# Substitutions in a minibinder against TusC

The target is sulfurtransferase complex subunit TusC, from Pseudomonadota.

Target sequence: MSTANTSAVTGSKPGQTAKTTVILFSQPPYDGQSSREAIDVMLSFAAYGQRVQPVFTGNGVFQLVKHQNPAKIGAKSPIKILSAPGLYGIEKVHIDRDSLLARGLTARDIFIDYDEVATSEISTLIHHADQVLIY

Starting binder sequence: PYILLRPIEFLEEIYEYMDEKYKELKEYIKENGDDDEDSKELLEEFRRMMRTFKRFFERVLRQNQ

The predicted pose of the binder on its target:
């Protein structure tokens, strides 16, 4: 219920409260259709005043890796929107620490600002979320 | 796999809200700028996002069946 006062005029039906959604990105970038949908769903929830926490885990971390061919990535990567500042209602990206370590990735490999989190923190987020989507 | 959003009104409300905002954006562009390429692209991206959300919404409804 972060900015609920500002979102009090959201036009939602009476009696509804803001929801918190965790969206887990677990697929490698080769599954671009799922990533595109996940981003659009996240943006729709945030536009409606919901709080959204994107989390990258497993092979999903490869979606955030810097690429040597920026023109190709810029044309086709829906994930790049998450690097924009000021996406109201969308929390700072979380990346599973163990997933990065298992794949030999460090902060210099990632193109977005993020919070590195333990797997137990991800479990806690999932437990407390109103909704969880896994892509 | 997805966790289902149970109130159908919730998903419908999000879609209706986005449709309302799309119409507002379209009117704003009409009143404040000619139909240039950047404005047309913005409207098209918004409609694409709405189509993707509707597809997601319909998939959630099927999982409830």
């Amino acid at each position: 219920m972060s900015t609920a006062n500002t979102s009090a005029v959201t036009g939602s039906k009476p009696g509804q409260t803001a929801k918190t959604t965790v969206i887990l990105f677990s697929q490698p970038p080769y599954d671009g259709q799922s990533s595109r949908e996940a981003i659009d769903v996240m943006l729709s929830f945030a536009a409606y005043g919901q709080r959204v926490q994107p989390v990258f885990t497993g092979n999903g971390v490869f979606q955030l890796v810097k690429h040597q061919n920026p023109a190709k990535i810029g044309a086709k990567s829906p994930i790049k929107i998450l690097s924009a500042p000021g996406l109201y209602g969308i929390e700072k990206v979380h990346i599973d620490r163990d997933s990065l370590l298992a794949r030999g990735l460090t902060a210099r490999d990632i193109f977005i600002d993020y919070d590195e989190v333990a797997t137990s923190e991800i479990s806690t987020l999932i437990h407390h979320a109103d909704q969880v989507l896994i892509y | 796999p997805y966790i289902l959003l149970r109130p159908i009104e919730f998903l419908e409300e999000i879609y209706e809200y986005m449709d309302e905002k799309y119409k507002e954006l379209k009117e704003y562009i009409k009143e404040n700028g000619d139909d240039d390429e950047d404005s047309k692209e913005l409207l098209e991206e918004f409609r694409r996002m709405m189509r993707t959300f509707k597809r997601f919404f319909e998939r959630v409804l099927r999982q409830n069946q």

All structures and outcomes here are computed predictions, untested by experiment.

## Step 1: L11I

Q: What does L11I, in the binder's first helix, do?

A: It is predicted to be harmless, with no gain. Neither side chain makes steady contact with the target. The starting design remains the baseline, the best so far, on which each step is built.

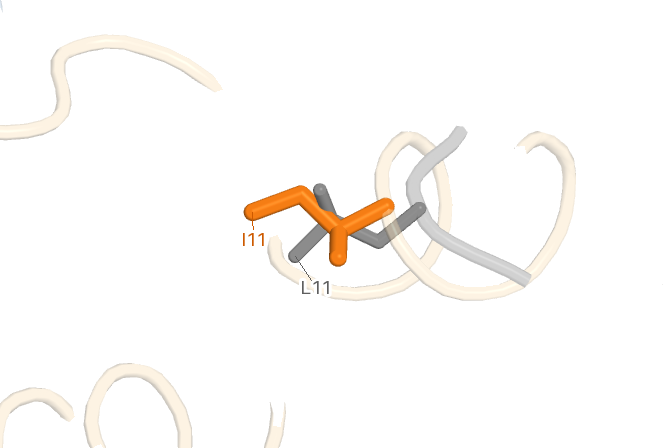
L11I, with no target residue near enough to draw; close-ups show old side chains in gray, new ones in orange and target residues in blue. Only one of the repeated predictions is pictured each time, with dashes for its possible hydrogen bonds; some don't hold up in repeat predictions, and the text doesn't count them.

## Step 2: I14Y

Q: How does I14Y, one turn further along, fare?

A: It ranks worse and is dropped. Isoleucine nestles against target S44, F45 and Y48, whereas the variant cannot be placed reliably. The ring may be too bulky here.

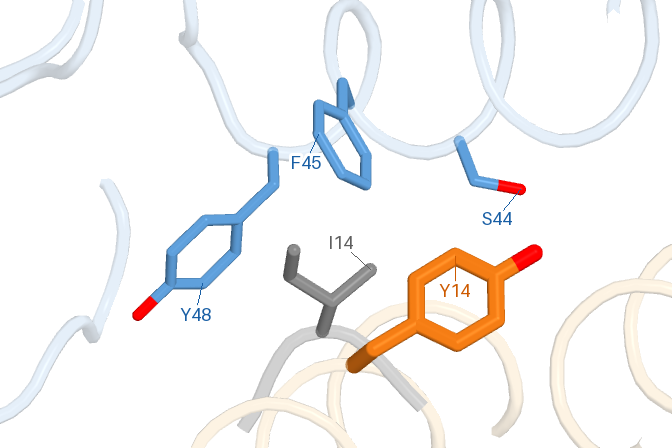
I14Y laid onto the earlier pose, with target S44, F45 and Y48.

## Step 3: M18L

Q: What follows from M18L, also in the first helix?

A: A predicted gain, so L18 enters the baseline. Both side chains rest against target S44, and the contacts do not explain the difference.

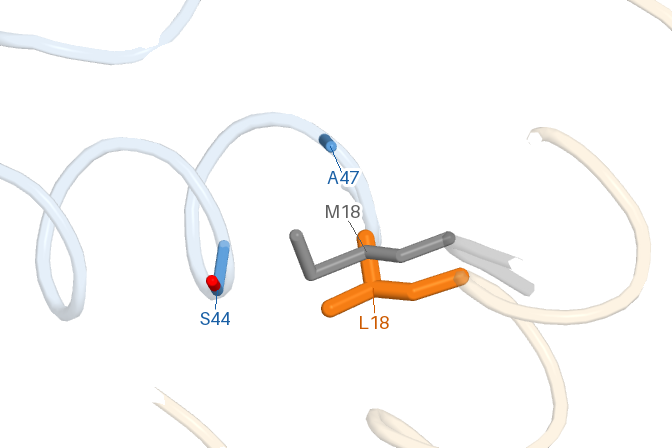
M18L beside target S44 and A47.

## Step 4: T52H

Q: How does T52H, in the second helix, compare?

A: It scores above the baseline and is kept. Like threonine, histidine lies against target E37 and D40 and hydrogen-bonds to D40; its larger polar ring may fit this acidic patch better. Elsewhere, binder I3 gains target I134, while binder F10 and F56 lose target F45 and E37, respectively.

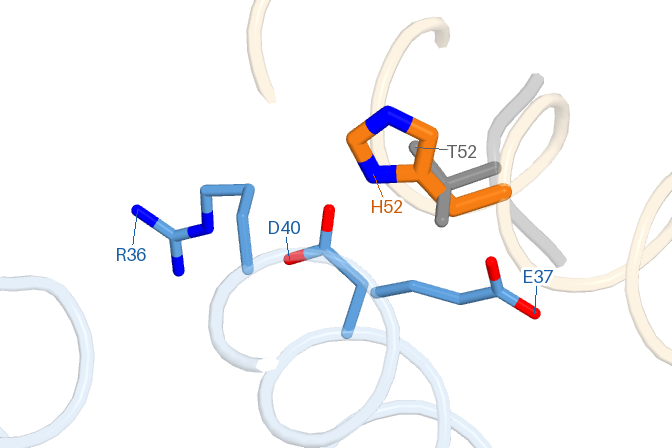
T52H with target R36, E37 and D40.

## Step 5: L5F

Q: What happens with L5F in the binder's strand?

A: The design ranks about the same, so leucine stays. Phenylalanine extends the contact from target V132 to D130 and Q131, and binder L4 gains a backbone hydrogen bond with V132. Other strand contacts are traded, suggesting rearrangement without net benefit.

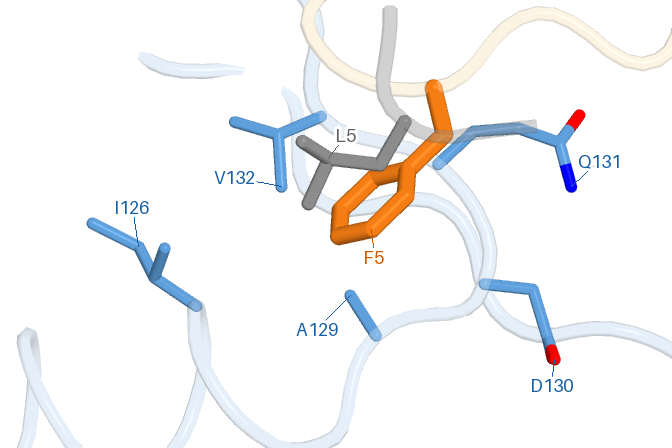
L5F with target D130, Q131 and V132.

## Step 6: L4A

Q: What does shortening the neighboring strand residue with L4A do?

A: It is predicted to be harmless but is not adopted. Leucine leans on target L133, whereas alanine only grazes L133 and V132, and binder L11 loses target F45. The larger side chain seems dispensable in this baseline.

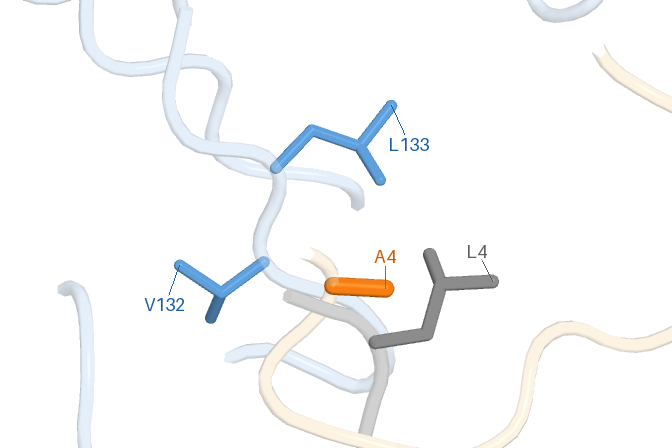
L4A near target V132 and L133.

## Step 7: I14S

Q: How does a small polar residue, I14S, fare in the first helix?

A: It brings a large predicted loss and is discarded. No dependable binding arrangement emerges. Serine probably leaves unfilled the space that isoleucine occupies against target S44, F45 and Y48.

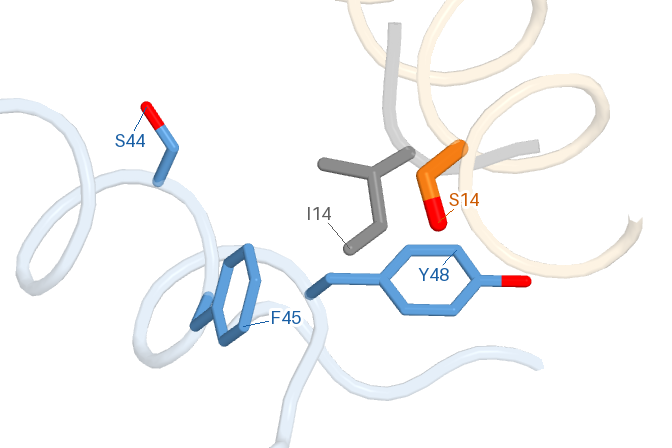
I14S laid onto the earlier pose, with target S44, F45 and Y48.

## Step 8: L18Y

Q: What is the effect of L18Y in the same helix?

A: The variant scores far below the baseline, so leucine stays. Leucine sits against target S44, but with tyrosine the binder's placement becomes uncertain. A rigid ring may crowd a spot that accepts leucine or methionine.

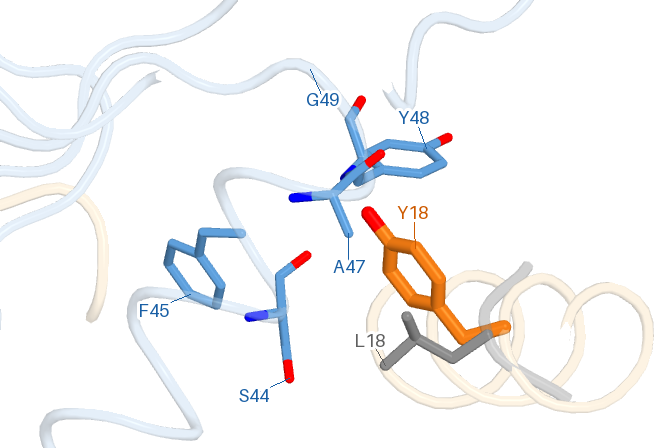
L18Y laid onto the earlier pose, near target S44, A47 and Y48.

## Step 9: Y2W

Q: Where does Y2W, early in the strand, rank?

A: About level with the baseline, which stands. Tryptophan keeps tyrosine's contact with target Y135 and adds L133, while binder I3 loses target I134. These changes may cancel.

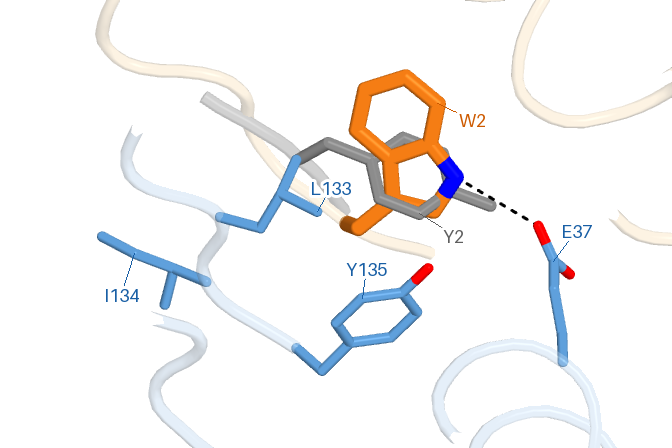
Y2W with target L133, I134 and Y135.

## Step 10: P1F

Q: What does P1F do at the binder's N terminus?

A: Neither gain nor loss is predicted, and proline stays. Proline only brushes target I134 and Y135, while phenylalanine settles against Y135. Other contacts shift both ways: binder E13 gains a hydrogen bond to target Y48, for example, and binder R6 loses one to the backbone of target A129.

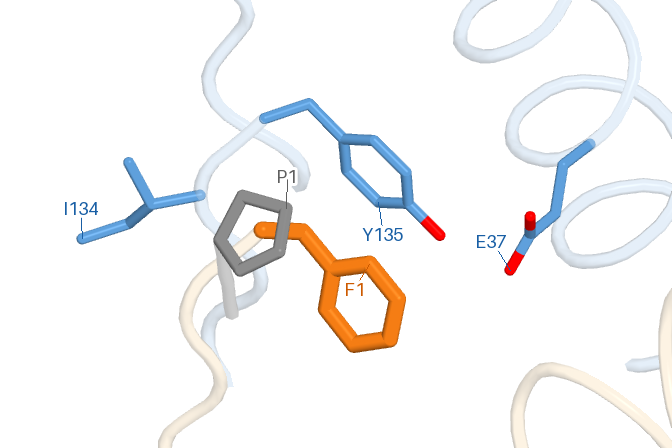
P1F with target E37, I134 and Y135.

## Step 11: P7N + F10L + Y17F + R51E

Q: How does P7N + F10L + Y17F + R51E, spanning a loop and both helices, perform?

A: It ranks better, and all four substitutions carry forward. In the loop, N7 skims target Q131, where proline had no steady contact. L10 retains target Y48, Q50 and Q131 but gives up K19. F17, lacking the hydroxyl, keeps target Y48 and exchanges K13 for the nonpolar A47. Position 51 has no lasting contact either way.

Binder Y2 and L4 also form backbone hydrogen bonds with target I134 and V132, respectively, as some side-chain contacts disappear. This strand pairing may help, but no single substitution can be credited.

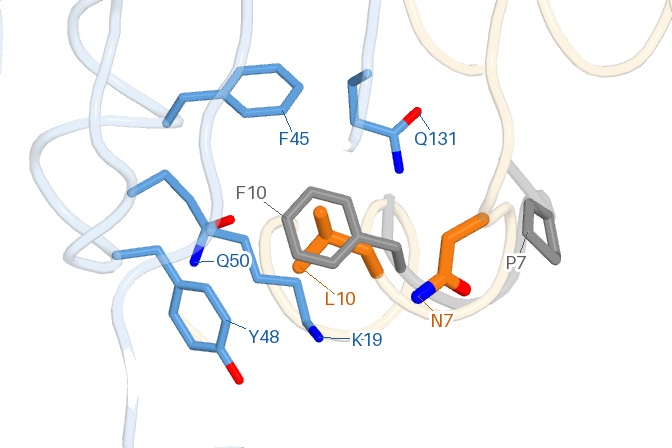
F10L + P7N with target K19, F45, Y48, Q50 and Q131.

## Step 12: L11I

Q: What does L11I do on this baseline?

A: It is again predicted to be harmless and is not kept. Position 11 now reaches target F45 with either isomer. Binder F53 gains target V41, while binder L5 loses target Q131.

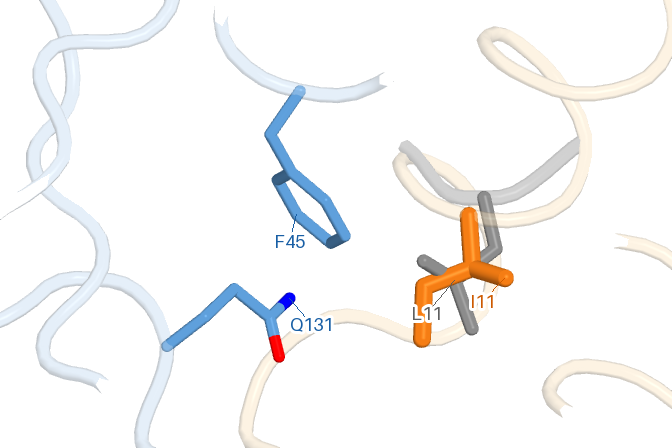
L11I with target F45 and Q131.

## Step 13: I14T

Q: How does I14T fare in the first helix?

A: It is predicted to be helpful and joins the baseline. Threonine keeps isoleucine's contacts with target S44, F45 and Y48. Both branch at the beta carbon, unlike serine and tyrosine, so the site appears to favor a compact, branched shape.

The advantage over isoleucine may arise elsewhere: binder L5 and N7 gain backbone hydrogen bonds to target V132 and Q131, respectively, although binder L10 loses Q131.

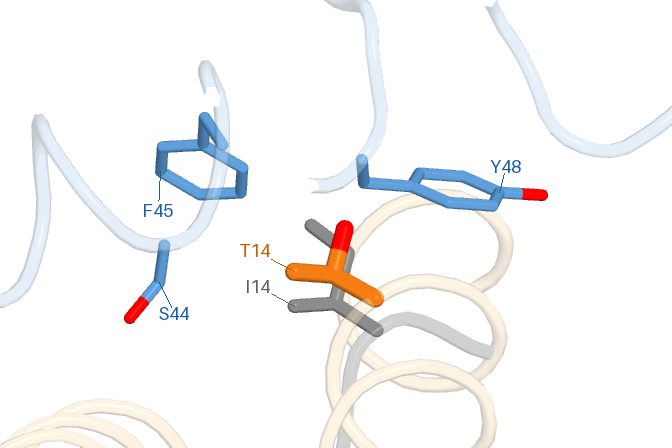
I14T with target S44, F45 and Y48.

## Step 14: F53I

Q: What comes of F53I in the second helix?

A: A large predicted loss, so F53 stays. Its ring covers target V41, S44 and F45, and the variant has no trustworthy placement. Isoleucine is also hydrophobic but probably lacks the reach and flat face to span this patch.

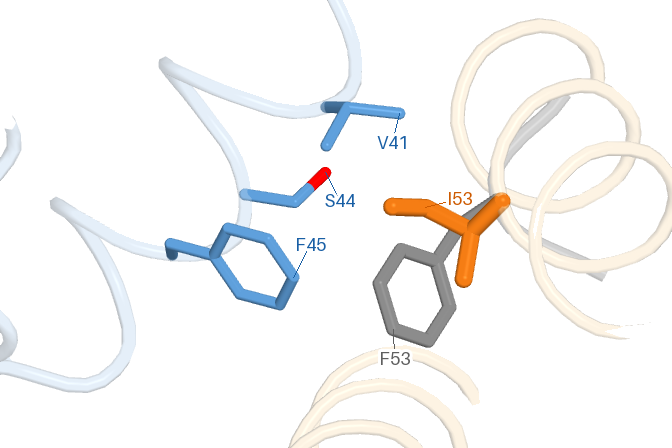
F53I with target V41, S44 and F45.

## Step 15: L5R + E13Y

Q: How does L5R + E13Y, in the strand and first helix, compare?

A: The pair ranks far worse and is dropped, its binding geometry unresolved. In the baseline, L5 lies along target D130, Q131 and V132, while binder E13 forms a salt bridge with target K13 and a hydrogen bond to target Y48. Adding charge to the strand, removing the salt bridge, or both could be responsible.

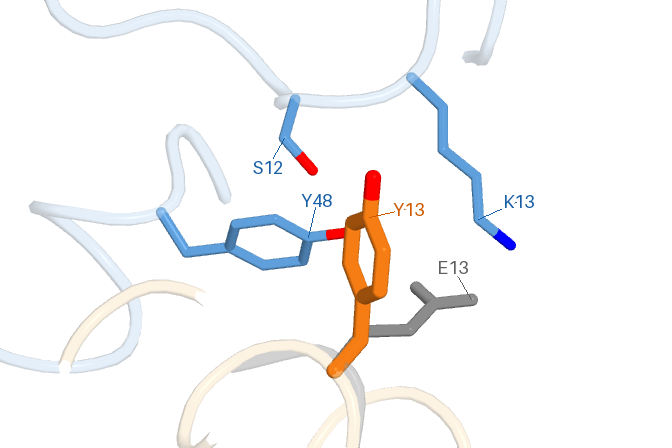
E13Y laid onto the earlier pose, with target S12, K13 and Y48.

## Step 16: F17E

Q: What does F17E do in the first helix?

A: It is predicted to be very harmful and is left out. Phenylalanine rests on target A47 and Y48, whereas the variant finds no convincing fit. Tyrosine also served here, suggesting that this surface prefers a ring to a carboxylate.

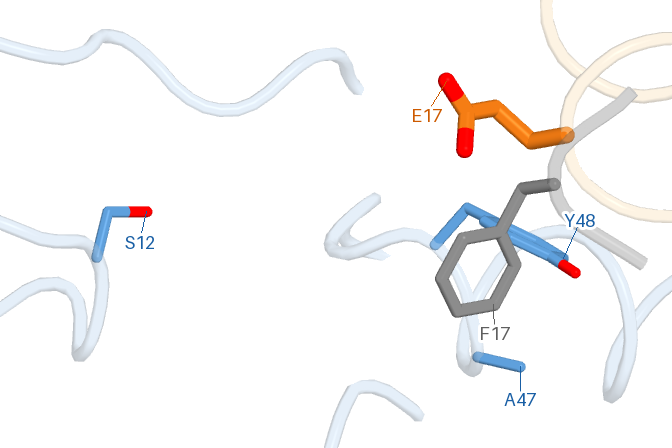
F17E with target S12, A47 and Y48.

## Step 17: L18E

Q: Where does L18E, at the next position, rank?

A: Far below the baseline, which keeps L18 against target S44. The variant's position on the target is unclear. Glutamate is close to the tolerated methionine in size, so the cost of burying charge is a likelier cause than bulk.

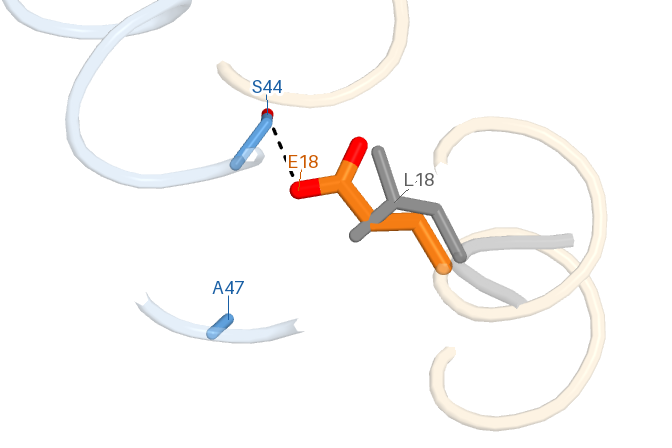
L18E with target S44 and A47.

## Step 18: Y2L + L11I

Q: What results from Y2L + L11I, in the strand and first helix?

A: A predicted gain, and both are kept. L2 preserves the backbone hydrogen bond with target I134 and now also packs against that residue. I11 retains target F45 and adds Q131. L11I alone made no difference on earlier baselines, which hints at Y2L or the combination, but Y2L is never tested alone.

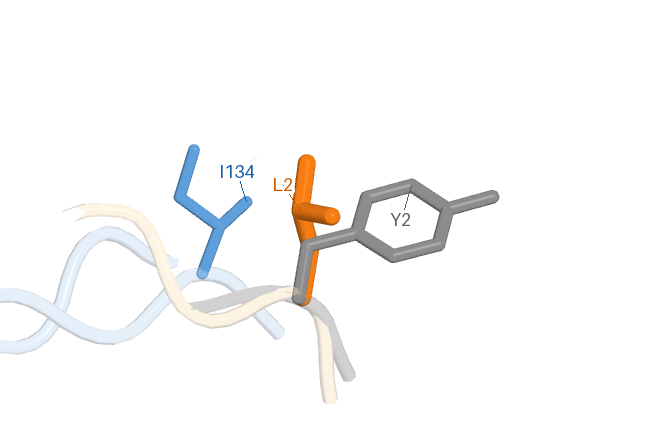
Y2L beside target I134.

## Step 19: F56I

Q: How does F56I fare in the second helix?

A: It scores far below the baseline and is rejected. Phenylalanine bridges V41 and F45 on the target's helix and L133 on its strand. The variant cannot be positioned with confidence, perhaps because isoleucine is too short to join the two surfaces.

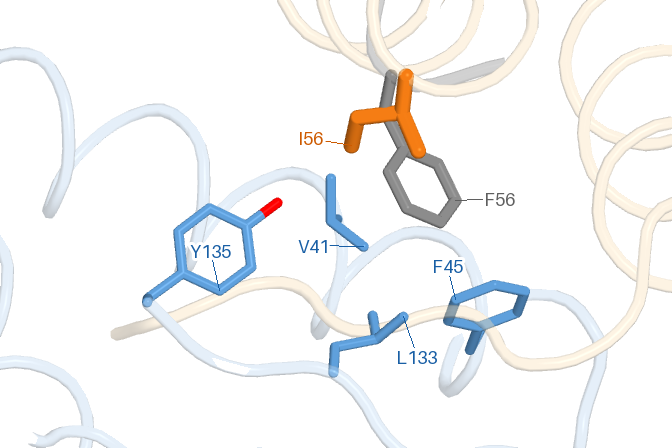
F56I laid onto the earlier pose, with target V41, F45, L133 and Y135.

## The final design and what TusC wants

The best design comes from step 18 and ranks far better than the start. It carries Y2L + P7N + F10L + L11I + I14T + Y17F + M18L + R51E + T52H.

Final sequence: PLILLRNIELIEETYEFLDEKYKELKEYIKENGDDDEDSKELLEEFRRMMEHFKRFFERVLRQNQ

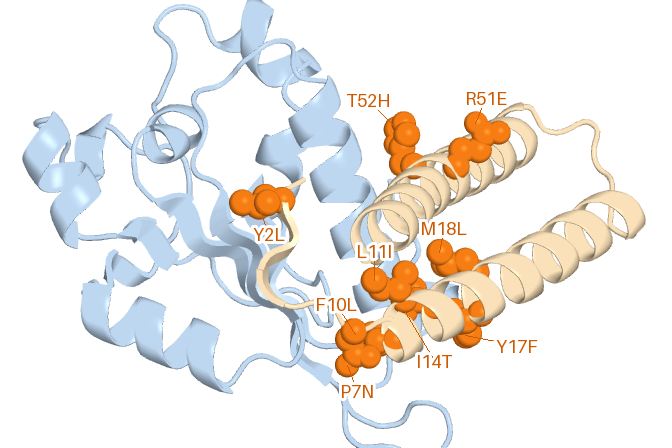
The final complex, with the target pale blue, the binder pale orange and side chains that differ from the start as orange spheres.

The predictions favor a largely hydrophobic cover over target V41, S44, F45, A47 and Y48. On the binder, this means aromatic rings at 17, 53 and 56, aliphatic residues at 10 and 11, leucine at 18, and a compact beta-branched residue at 14, where threonine does best. Polar partners line the rim: binder H52 meets target D40, binder R59 meets target E37, and binder E13 meets target Y48.

They also favor backbone pairing of binder positions 2 to 5 with the target strand around V132 and I134, where several swaps among uncharged side chains make little difference. Extra contacts alone do not ensure a gain.

The substitutions to avoid, by these predictions, are serine or tyrosine at 14, glutamate at 17 or 18, tyrosine at 18, isoleucine at 53 or 56, and the pair L5R + E13Y.